The target was a transposase family protein from Gordonia alkanivorans, possibly one domain of it, and the binder was a nanobody.

Target sequence: MLKIENLVVLGVGVEDDDDGQLLVVSVRAKRGQDSRCPHCRRRRPGYDRSHHPRRWRHLDLGGMRCYLQGHIGRVDCSLHGVVTEHVPWARPAAKMTRRFDDTVAWLAA

Starting nanobody: QVQLQESGGGLVQAGGSLRLSCAVSGIDDDYYISYWYRQAPGKQRELVAIIFSNGLEAYADSAKGRFTISRDNTKNTVYLQMDNLKPEDTAVYYCNANDNYESYWGQGTQVTVSS

Predicted structure:
């Protein structure tokens, strides 16, 4: 359905905001793909976790805006220090999923 | 050609139940998202429920706890079970299917809930 590797869907919800209805898909990294340094991609000890989930804009589904939502934290990498863990579905610091960014780039070409 | 045909609408007393059906034809596999929307007079069309091809489902707040979307892939039919109906549920209900390329709509079925 979402066609994103190393992702586990935990649930789906419908929300409303000022612009109408939107879809929220709750996700986590597949076991073994969580708690990784984004630079060396190795599993590292957890340092902390966010109290609030983050959201990433995904491709629209059925004409509805769609966000992925998940909790991420930082890891203590012996090589790279305390860094935000790798997120399989998004580039570092991105507010959109990789699929969303790739689709926009295709349309602009 | 994809065709969606709703049925099961009608007049019902408040607190009653209805089951809507949407027969889907012309899609060769079961890889499509199904939706139930509704539109009351003078209002914008709103989502009621959605079901993904993998069986995950979600509901608008107005439907949670009262409505259940389901899908029978052997019959290519999507259902909306509506329980504890209220007058504010009065609307034309539309099914929709989305297959990565196009969005297909049925013609709608009227649901009227009297007090």
């Amino acid at each position: 359905m979402l066609k994103i590797e190393n992702l586990v869907v935990l649930g789906v919800g419908v929300e409303d905001d000022d612009d109408g209805q939107l879809l929220v898909v709750s996700v986590r990294a597949k076991r073994g793909q969580d708690s990784r340094c984004p630079h060396c991609r190795r599993r590292r000890p957890g340092y902390d976790r966010s109290h609030h989930p983050r959201r990433w804009r995904h491709l629209d589904l059925g004409g509805m805006r769609c966000y992925l939502q998940g909790h991420i934290g930082r890891v203590d990498c012996s090589l790279h220090g305390v860094v935000t863990e790798h997120v399989p579905w998004a580039r570092p610091a991105a507010k959109m999923t990789r699929r969303f960014d790739d689709t926009v780039a295709w349309l602009a070409a | 050609q994809v065709q969606l045909q709703e049925s099961g609408g009608g007049l019902v007393q408040a607190g009653g139940s209805l089951r809507l059906s949407c027969a889907v034809s012309g899609i060769d596999d079961d890889y499509y998202i199904s939706y139930w929307y509704r539109q009351a007079p003078g209002k914008q069309r709103e989502l009621v429920a959605i079901i993904f091809s993998n069986g995950l489902e979600a509901y608008a707040d107005s439907a949670k706890g009262r409505f259940t979307i389901s899908r029978d892939n052997t019959k290519n039919t999507v259902y909306l079970q509506m329980d504890n109906l209220k007058p504010e549920d009065t609307a034309v209900y539309y099914c929709n299917a989305n297959d990565n390329y196009e969005s297909y709509w049925g013609q709608g079925t009227q649901v009227t809930v009297s007090s």

Nobody has measured any of these affinities: the structures and the verdicts on binding are all computed predictions. Residues are numbered straight along each chain.

The first variant carried F52Y. Phe52, in the binder's second CDR loop, packed against Met1, Val12, Leu23 and Leu61 of the target, an entirely nonpolar set. Mutant: F52Y; predicted classification: affinity-reducing. The model gave no pose reliable enough to read new contacts from. Tyrosine keeps the ring but adds a polar hydroxyl, which probably sat poorly among those greasy neighbours. Phe52 stayed.

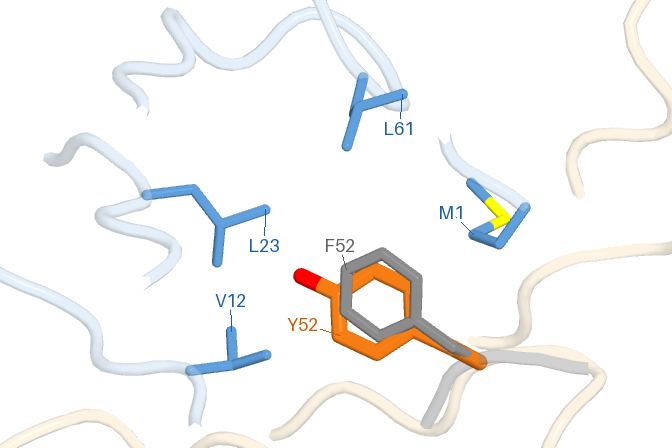
F52Y beside the target's Met1, Val12, Leu23 and Leu61, with the old side chain in gray, the new one in orange and the target in blue; the variant is laid onto the earlier design's pose. Only one of the repeated predictions is pictured each time, with dashes for its possible hydrogen bonds; only those that persist from model to model count as bonds in the text.

Next came Y31N, in the first CDR loop. Tyr31 lay against the target's Met1 and Lys3. When you put Y31N into the binder, predicted affinity for the target rises. Yet Asn31 made no steady contact with the target, so the contact list doesn't explain the gain. At most, it suggests that the tyrosine's contacts had been worth little. Asn31 joined the working design.

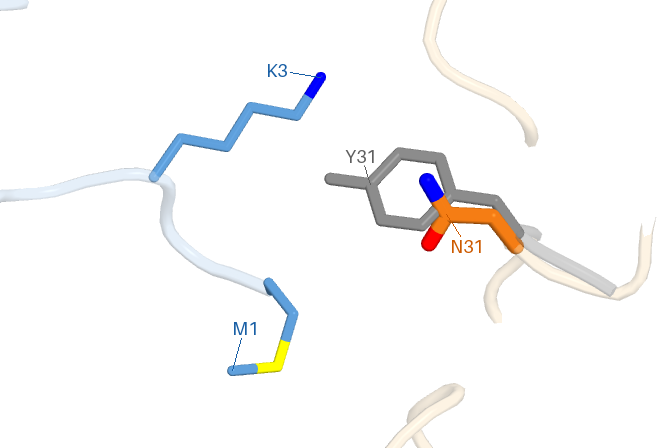
Y31N, with the target's Met1 and Lys3.

The third variant was A58F. Ala58, at the far end of the second CDR loop, rested its small methyl group on the target's Val12 and Gly13. As for A58F, the binder was predicted to end up binding far worse. There was no trustworthy pose to inspect. A likely reason is size: a large aromatic ring had to fit where a methyl group had been lying close to the target. Ala58 was kept.

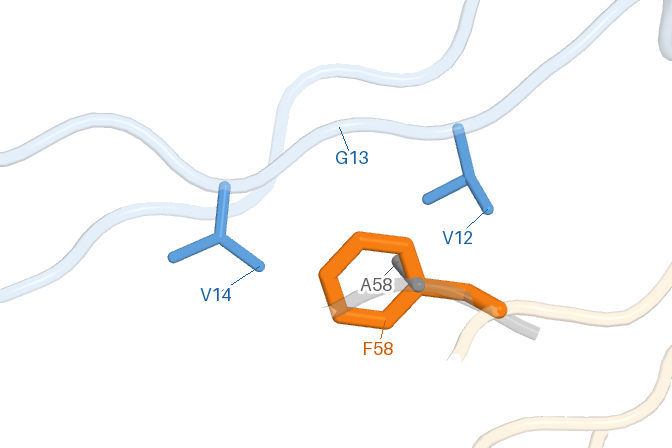
A58F, with the target's Val12, Gly13 and Val14.

Then three mutations went into that same loop together: S53E/A58V/Y59L. Ser53 only grazed the target's Met1, Ala58 still sat on Val12 and Gly13, and Tyr59 made slight contact with Val14. In terms of predicted binding, S53E/A58V/Y59L was a large step backward from the working design. Again the modelled pose was too uncertain to read. Valine is bulkier than alanine, so crowding at 58 may have contributed, but with three changes at once the blame can't be assigned. None was carried forward.

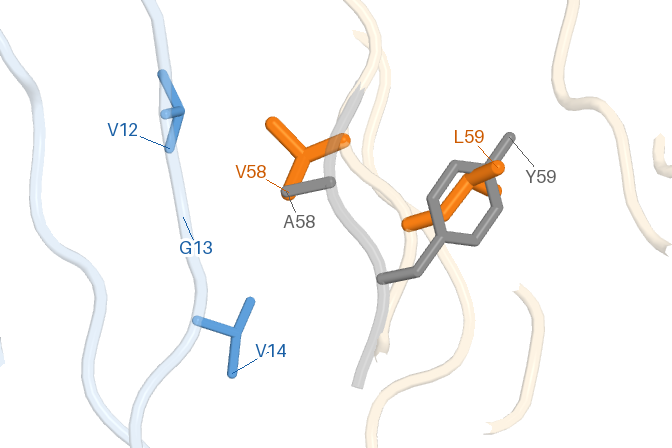
A58V and Y59L, with the target's Val12, Gly13 and Val14.

Position 58 came up once more, as A58G. The starting point was the same alanine against Val12 and Gly13. Mutant: A58G; predicted classification: affinity-enhancing. Glycine has no side chain beyond a hydrogen, and it only brushed the target's Val12 and Val14. Less contact with a better prediction suggests that space was tight here, which also fits the poor result with phenylalanine. Gly58 entered the working design.

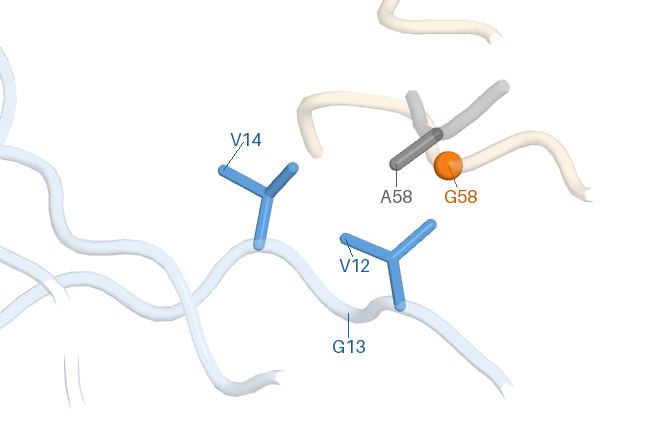
A58G, with the target's Val12, Gly13 and Val14.

Back to position 52, this time with F52M. In the working design of that moment, Phe52 packed on the target's Val9, Val12 and Val25. When you put F52M into the binder, its affinity for the target is predicted to rise. Met52 kept only the contact with Val12. Methionine is nonpolar like phenylalanine, but slimmer and more flexible, and that may have suited this valine-rich patch better than a rigid ring. Met52 was carried forward.

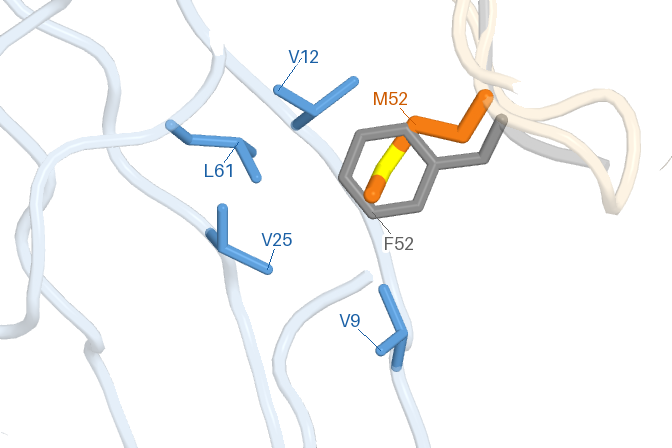
F52M, with the target's Val9, Val12, Val25 and Leu61.

The next variant combined N31I/S53V/L56H. Asn31 and Ser53 each had only a marginal touch on the target's Met1, while Leu56 packed on Val9, Leu10 and Gly11. As for N31I/S53V/L56H, the binder was expected to end up binding worse. His56 still packed on those three residues, and its side chain hydrogen-bonded to the backbone of Val9 and Leu10. Ile31 and Val53 found no steady contact. Elsewhere, binder Tyr35 gained Met64 and Met52 gained Leu2, but Ile33 lost Met1, Asn98 lost Gly62 and Asn100 lost Lys3. Those losses may have outweighed the new hydrogen bonds, though the three mutations can't be separated. The working design was unchanged.

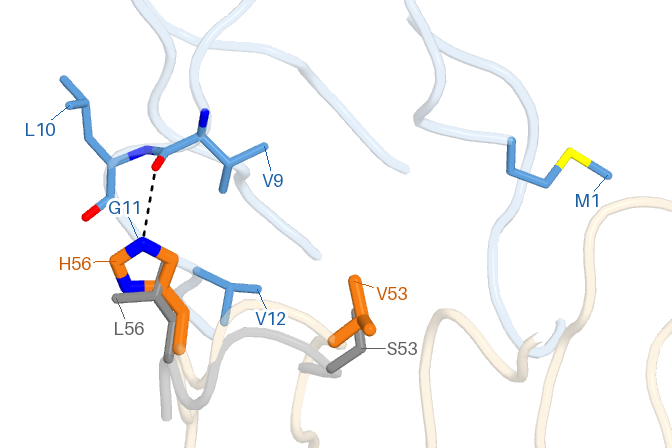
L56H and S53V, with the target's Met1, Val9, Leu10, Gly11 and Val12.

S53W was then tried alone. Ser53 barely reached the target's Met1. In terms of predicted binding, S53W was neither a gain nor a loss relative to the working design. Trp53 did pack on the target's Leu2, as a large aromatic side chain can, but binder Asn98 lost its contact with Gly62. One may have offset the other. Serine stayed for the time being.

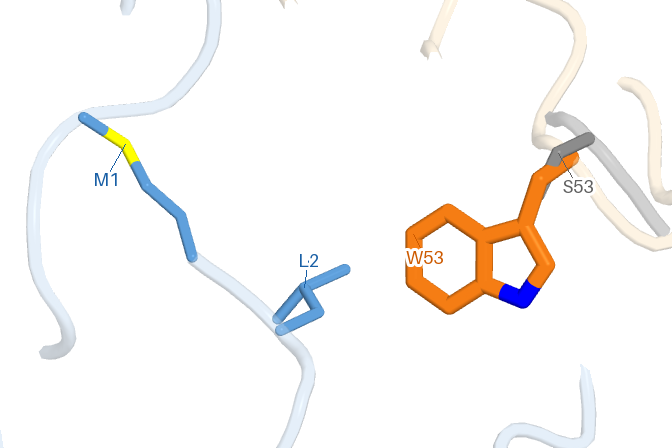
S53W, with the target's Met1 and Leu2.

I33L was a subtle change in the first CDR loop. Ile33 packed on the target's Met1 and Leu61. Mutant: I33L; predicted classification: affinity-neutral. Leu33 packed on the same two residues, as you might expect from side chains of equal size and similar greasiness. The mutation was not adopted.

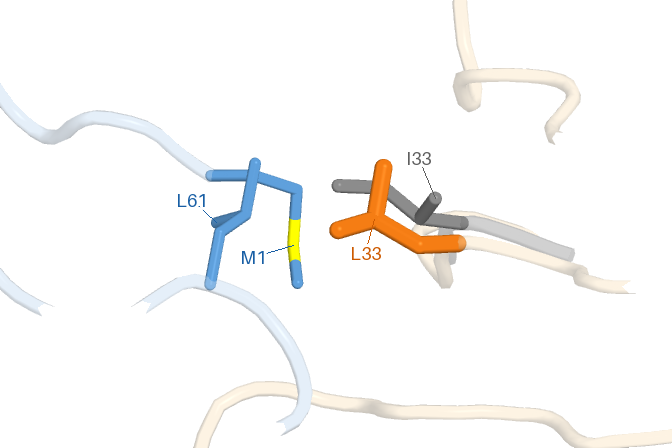
I33L, with the target's Met1 and Leu61.

The following variant put I33L/S34V/S53W together. Ile33 covered Met1 and Leu61, Ser34 had no steady contact, and Ser53 just touched Met1. When you put I33L/S34V/S53W into the binder, predicted affinity for the target rises. Trp53 now packed on the target's Met1, Leu2 and Leu61. Leu33 kept Leu61 only, and Val34 still touched nothing steadily. Binder Tyr35 gained Leu23 and Met64, while Asn100 lost Lys3. The broader nonpolar contact may account for the gain. I33L and S53W had each been neutral alone, so the benefit came either from the combination or from S34V, which was never tested by itself. All three mutations were carried forward.

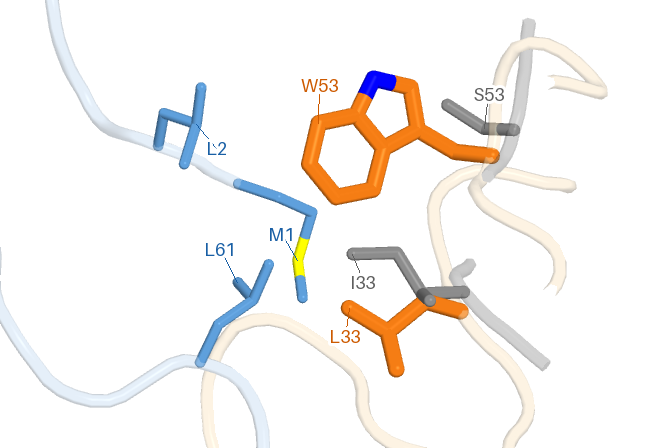
I33L and S53W, with the target's Met1, Leu2 and Leu61.

D99V moved to the third CDR loop, where Asp99 made only glancing contact with the target's Met1. As for D99V, the binder was predicted to end up binding worse. Val99 had no steady contact. Three binder tyrosines gained side-chain hydrogen bonds to target backbone, Tyr35 and Tyr37 at Gly62 and Tyr101 at Leu2, while Tyr35 lost its packing on Met64. The contacts don't explain the drop; losing the negative charge is one possibility. Asp99 stayed.

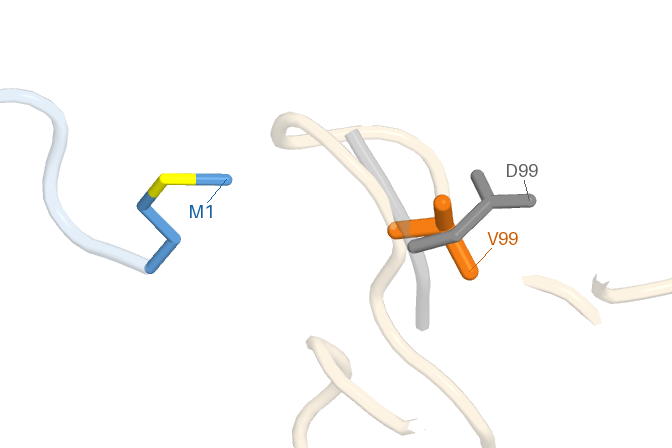
D99V, with the target's Met1.

With W53P, the recently added tryptophan was the one replaced. It packed on the target's Met1, Leu2 and Leu61. In terms of binding, W53P was predicted to be neither an improvement nor a setback against the working design. Pro53 held on to Met1 alone. Apparently the tryptophan's extra contacts counted for little by themselves. Trp53 remained.

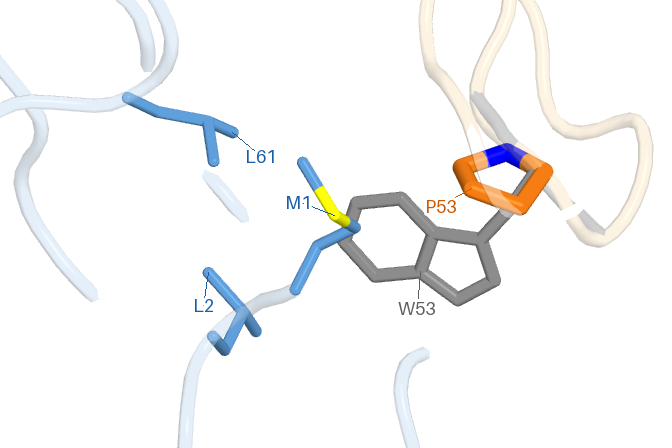
W53P, with the target's Met1, Leu2 and Leu61.

L56I changed the shape of a side chain but not its character. Leu56 packed on the target's Val9, Leu10 and Gly11. Mutant: L56I; predicted classification: affinity-neutral. Ile56 kept all three contacts and added Val12, so one nonpolar side chain had stood in for another of the same size. Leu56 was retained.

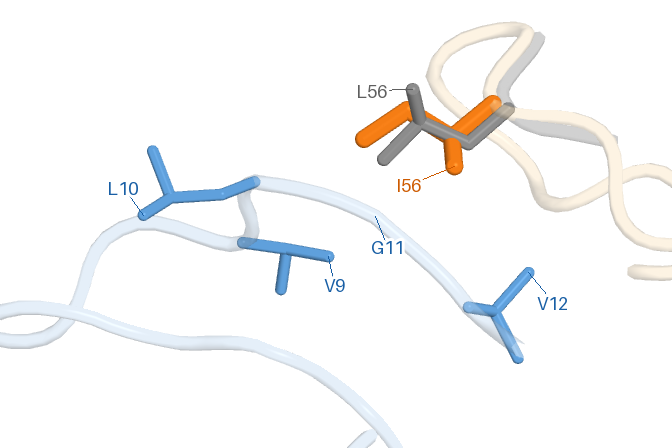
L56I, with the target's Val9, Leu10, Gly11 and Val12.

Then came Y35N/N54L/L56A. Tyr35 packed on the target's Leu23, Gly62 and Met64, and its side chain hydrogen-bonded to the backbone of Leu61. Asn54 skimmed Val9, and Leu56 sat on Val9, Leu10 and Gly11. When you put Y35N/N54L/L56A into the binder, predicted affinity for the target falls sharply. Asn35 and Leu54 had no steady contact, Ala56 kept only Gly11, and binder Asn98 lost Gly62. Losing the large aromatic side chain at 35 probably hurt, but the three mutations weren't separated. None was kept.

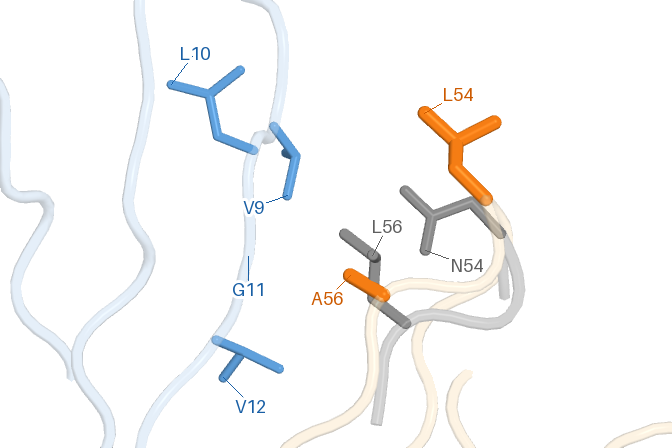
L56A and N54L, with the target's Val9, Leu10, Gly11 and Val12.

L56Q tested a polar side chain at that position, where Leu56 packed on Val9, Leu10 and Gly11. As for L56Q, the binder was predicted to end up binding about as well as before. Gln56 still packed on Gly11, and its side chain hydrogen-bonded to the backbone of Leu10. That bond may have made up for the lost nonpolar contact. The leucine stayed.

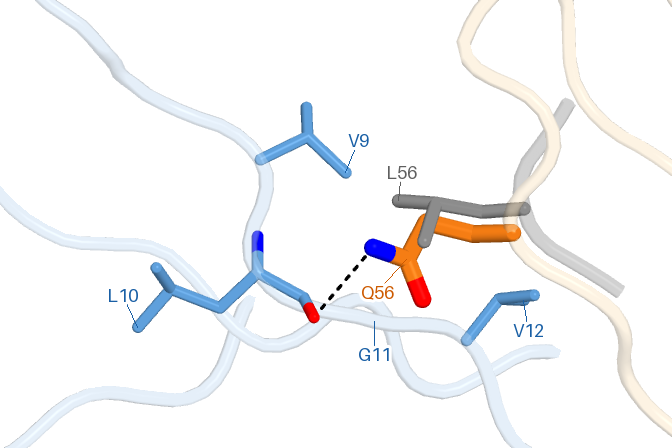
L56Q, with the target's Val9, Leu10, Gly11 and Val12.

D99H returned to the aspartate that lightly touched Met1. In terms of predicted binding, D99H was a step backward from the working design. His99 had no steady contact. Tyr37 and Tyr101 gained side-chain hydrogen bonds to the backbone of the target's Gly62 and Leu2, and Asn100 gained one to Lys3. Leu33 lost Leu61, and Tyr35 lost Met64. Like valine, histidine removes the acidic group, so the aspartate's charge may matter, although no contact shows how. Asp99 stayed.

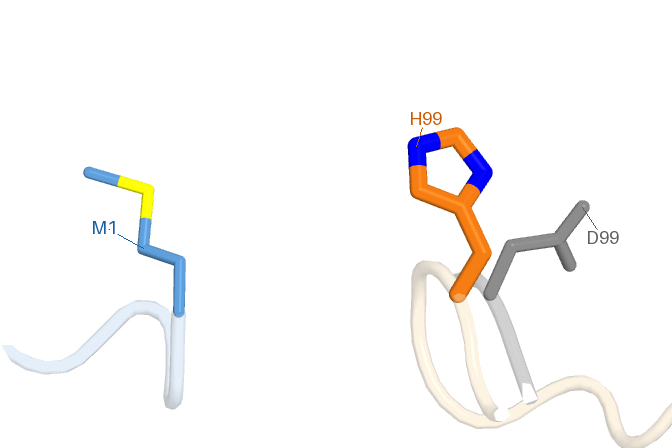
D99H, with the target's Met1.

E57V replaced a charged residue in the second CDR loop. Glu57 made only faint contact with the target's Val12. Mutant: E57V; predicted classification: affinity-neutral. Val57 touched Val12 just as faintly, so little seems to have depended on this side chain. Glu57 was kept.

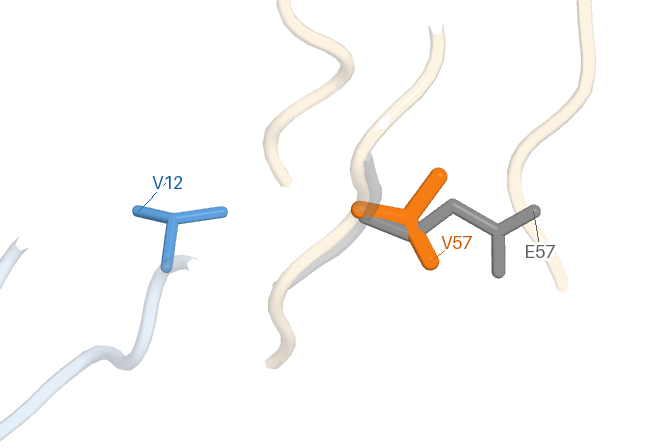
E57V, with the target's Val12.

The best design overall was therefore the one carrying Y31N, I33L, S34V, F52M, S53W and A58G, and it was predicted to bind far more strongly than the starting nanobody.

Final nanobody: QVQLQESGGGLVQAGGSLRLSCAVSGIDDDNYLVYWYRQAPGKQRELVAIIMWNGLEGYADSAKGRFTISRDNTKNTVYLQMDNLKPEDTAVYYCNANDNYESYWGQGTQVTVSS

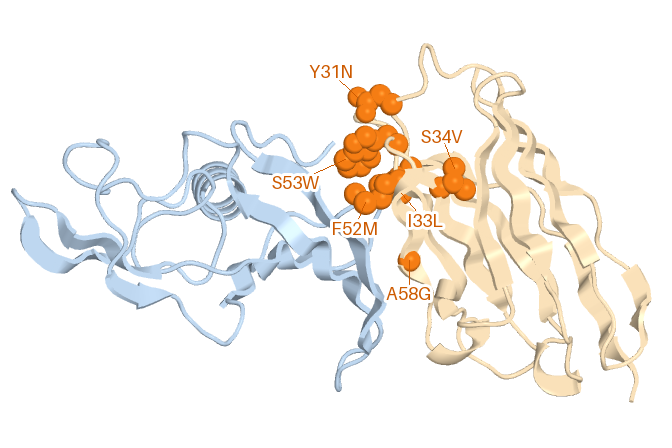
The whole final complex, with the target in pale blue, the binder in pale orange and the side chains that differ from the start as orange spheres.

So what does this target want from a binder? The predictions favor a largely nonpolar surface. Position 52 should carry a nonpolar side chain facing Val12; methionine did better than phenylalanine, and tyrosine did worse. Position 58 wants to be as small as possible: glycine was favored, and phenylalanine was heavily penalized. Position 56 is more forgiving, since leucine, isoleucine and glutamine came out level along Val9 to Gly11.

Tyr35 reaches Leu23, Leu61, Gly62 and Met64, and looks worth keeping, though its only replacement came with two other mutations. Leucine at 33 and tryptophan at 53 belong to a winning combination, but neither showed a benefit alone. At 31, asparagine was preferred to tyrosine for reasons the contacts don't reveal. Asp99 is best left alone, since both replacements cost predicted affinity. Leu47 and Ile50 also pack on the target's nonpolar residues, but they were never varied, so their importance remains an inference.

What to avoid, then, is bulk at 58, a tyrosine hydroxyl at 52 and loss of the acid at 99. A longer contact list is no guarantee either: two of the favored mutations, Y31N and A58G, touched the target less than the residues they replaced.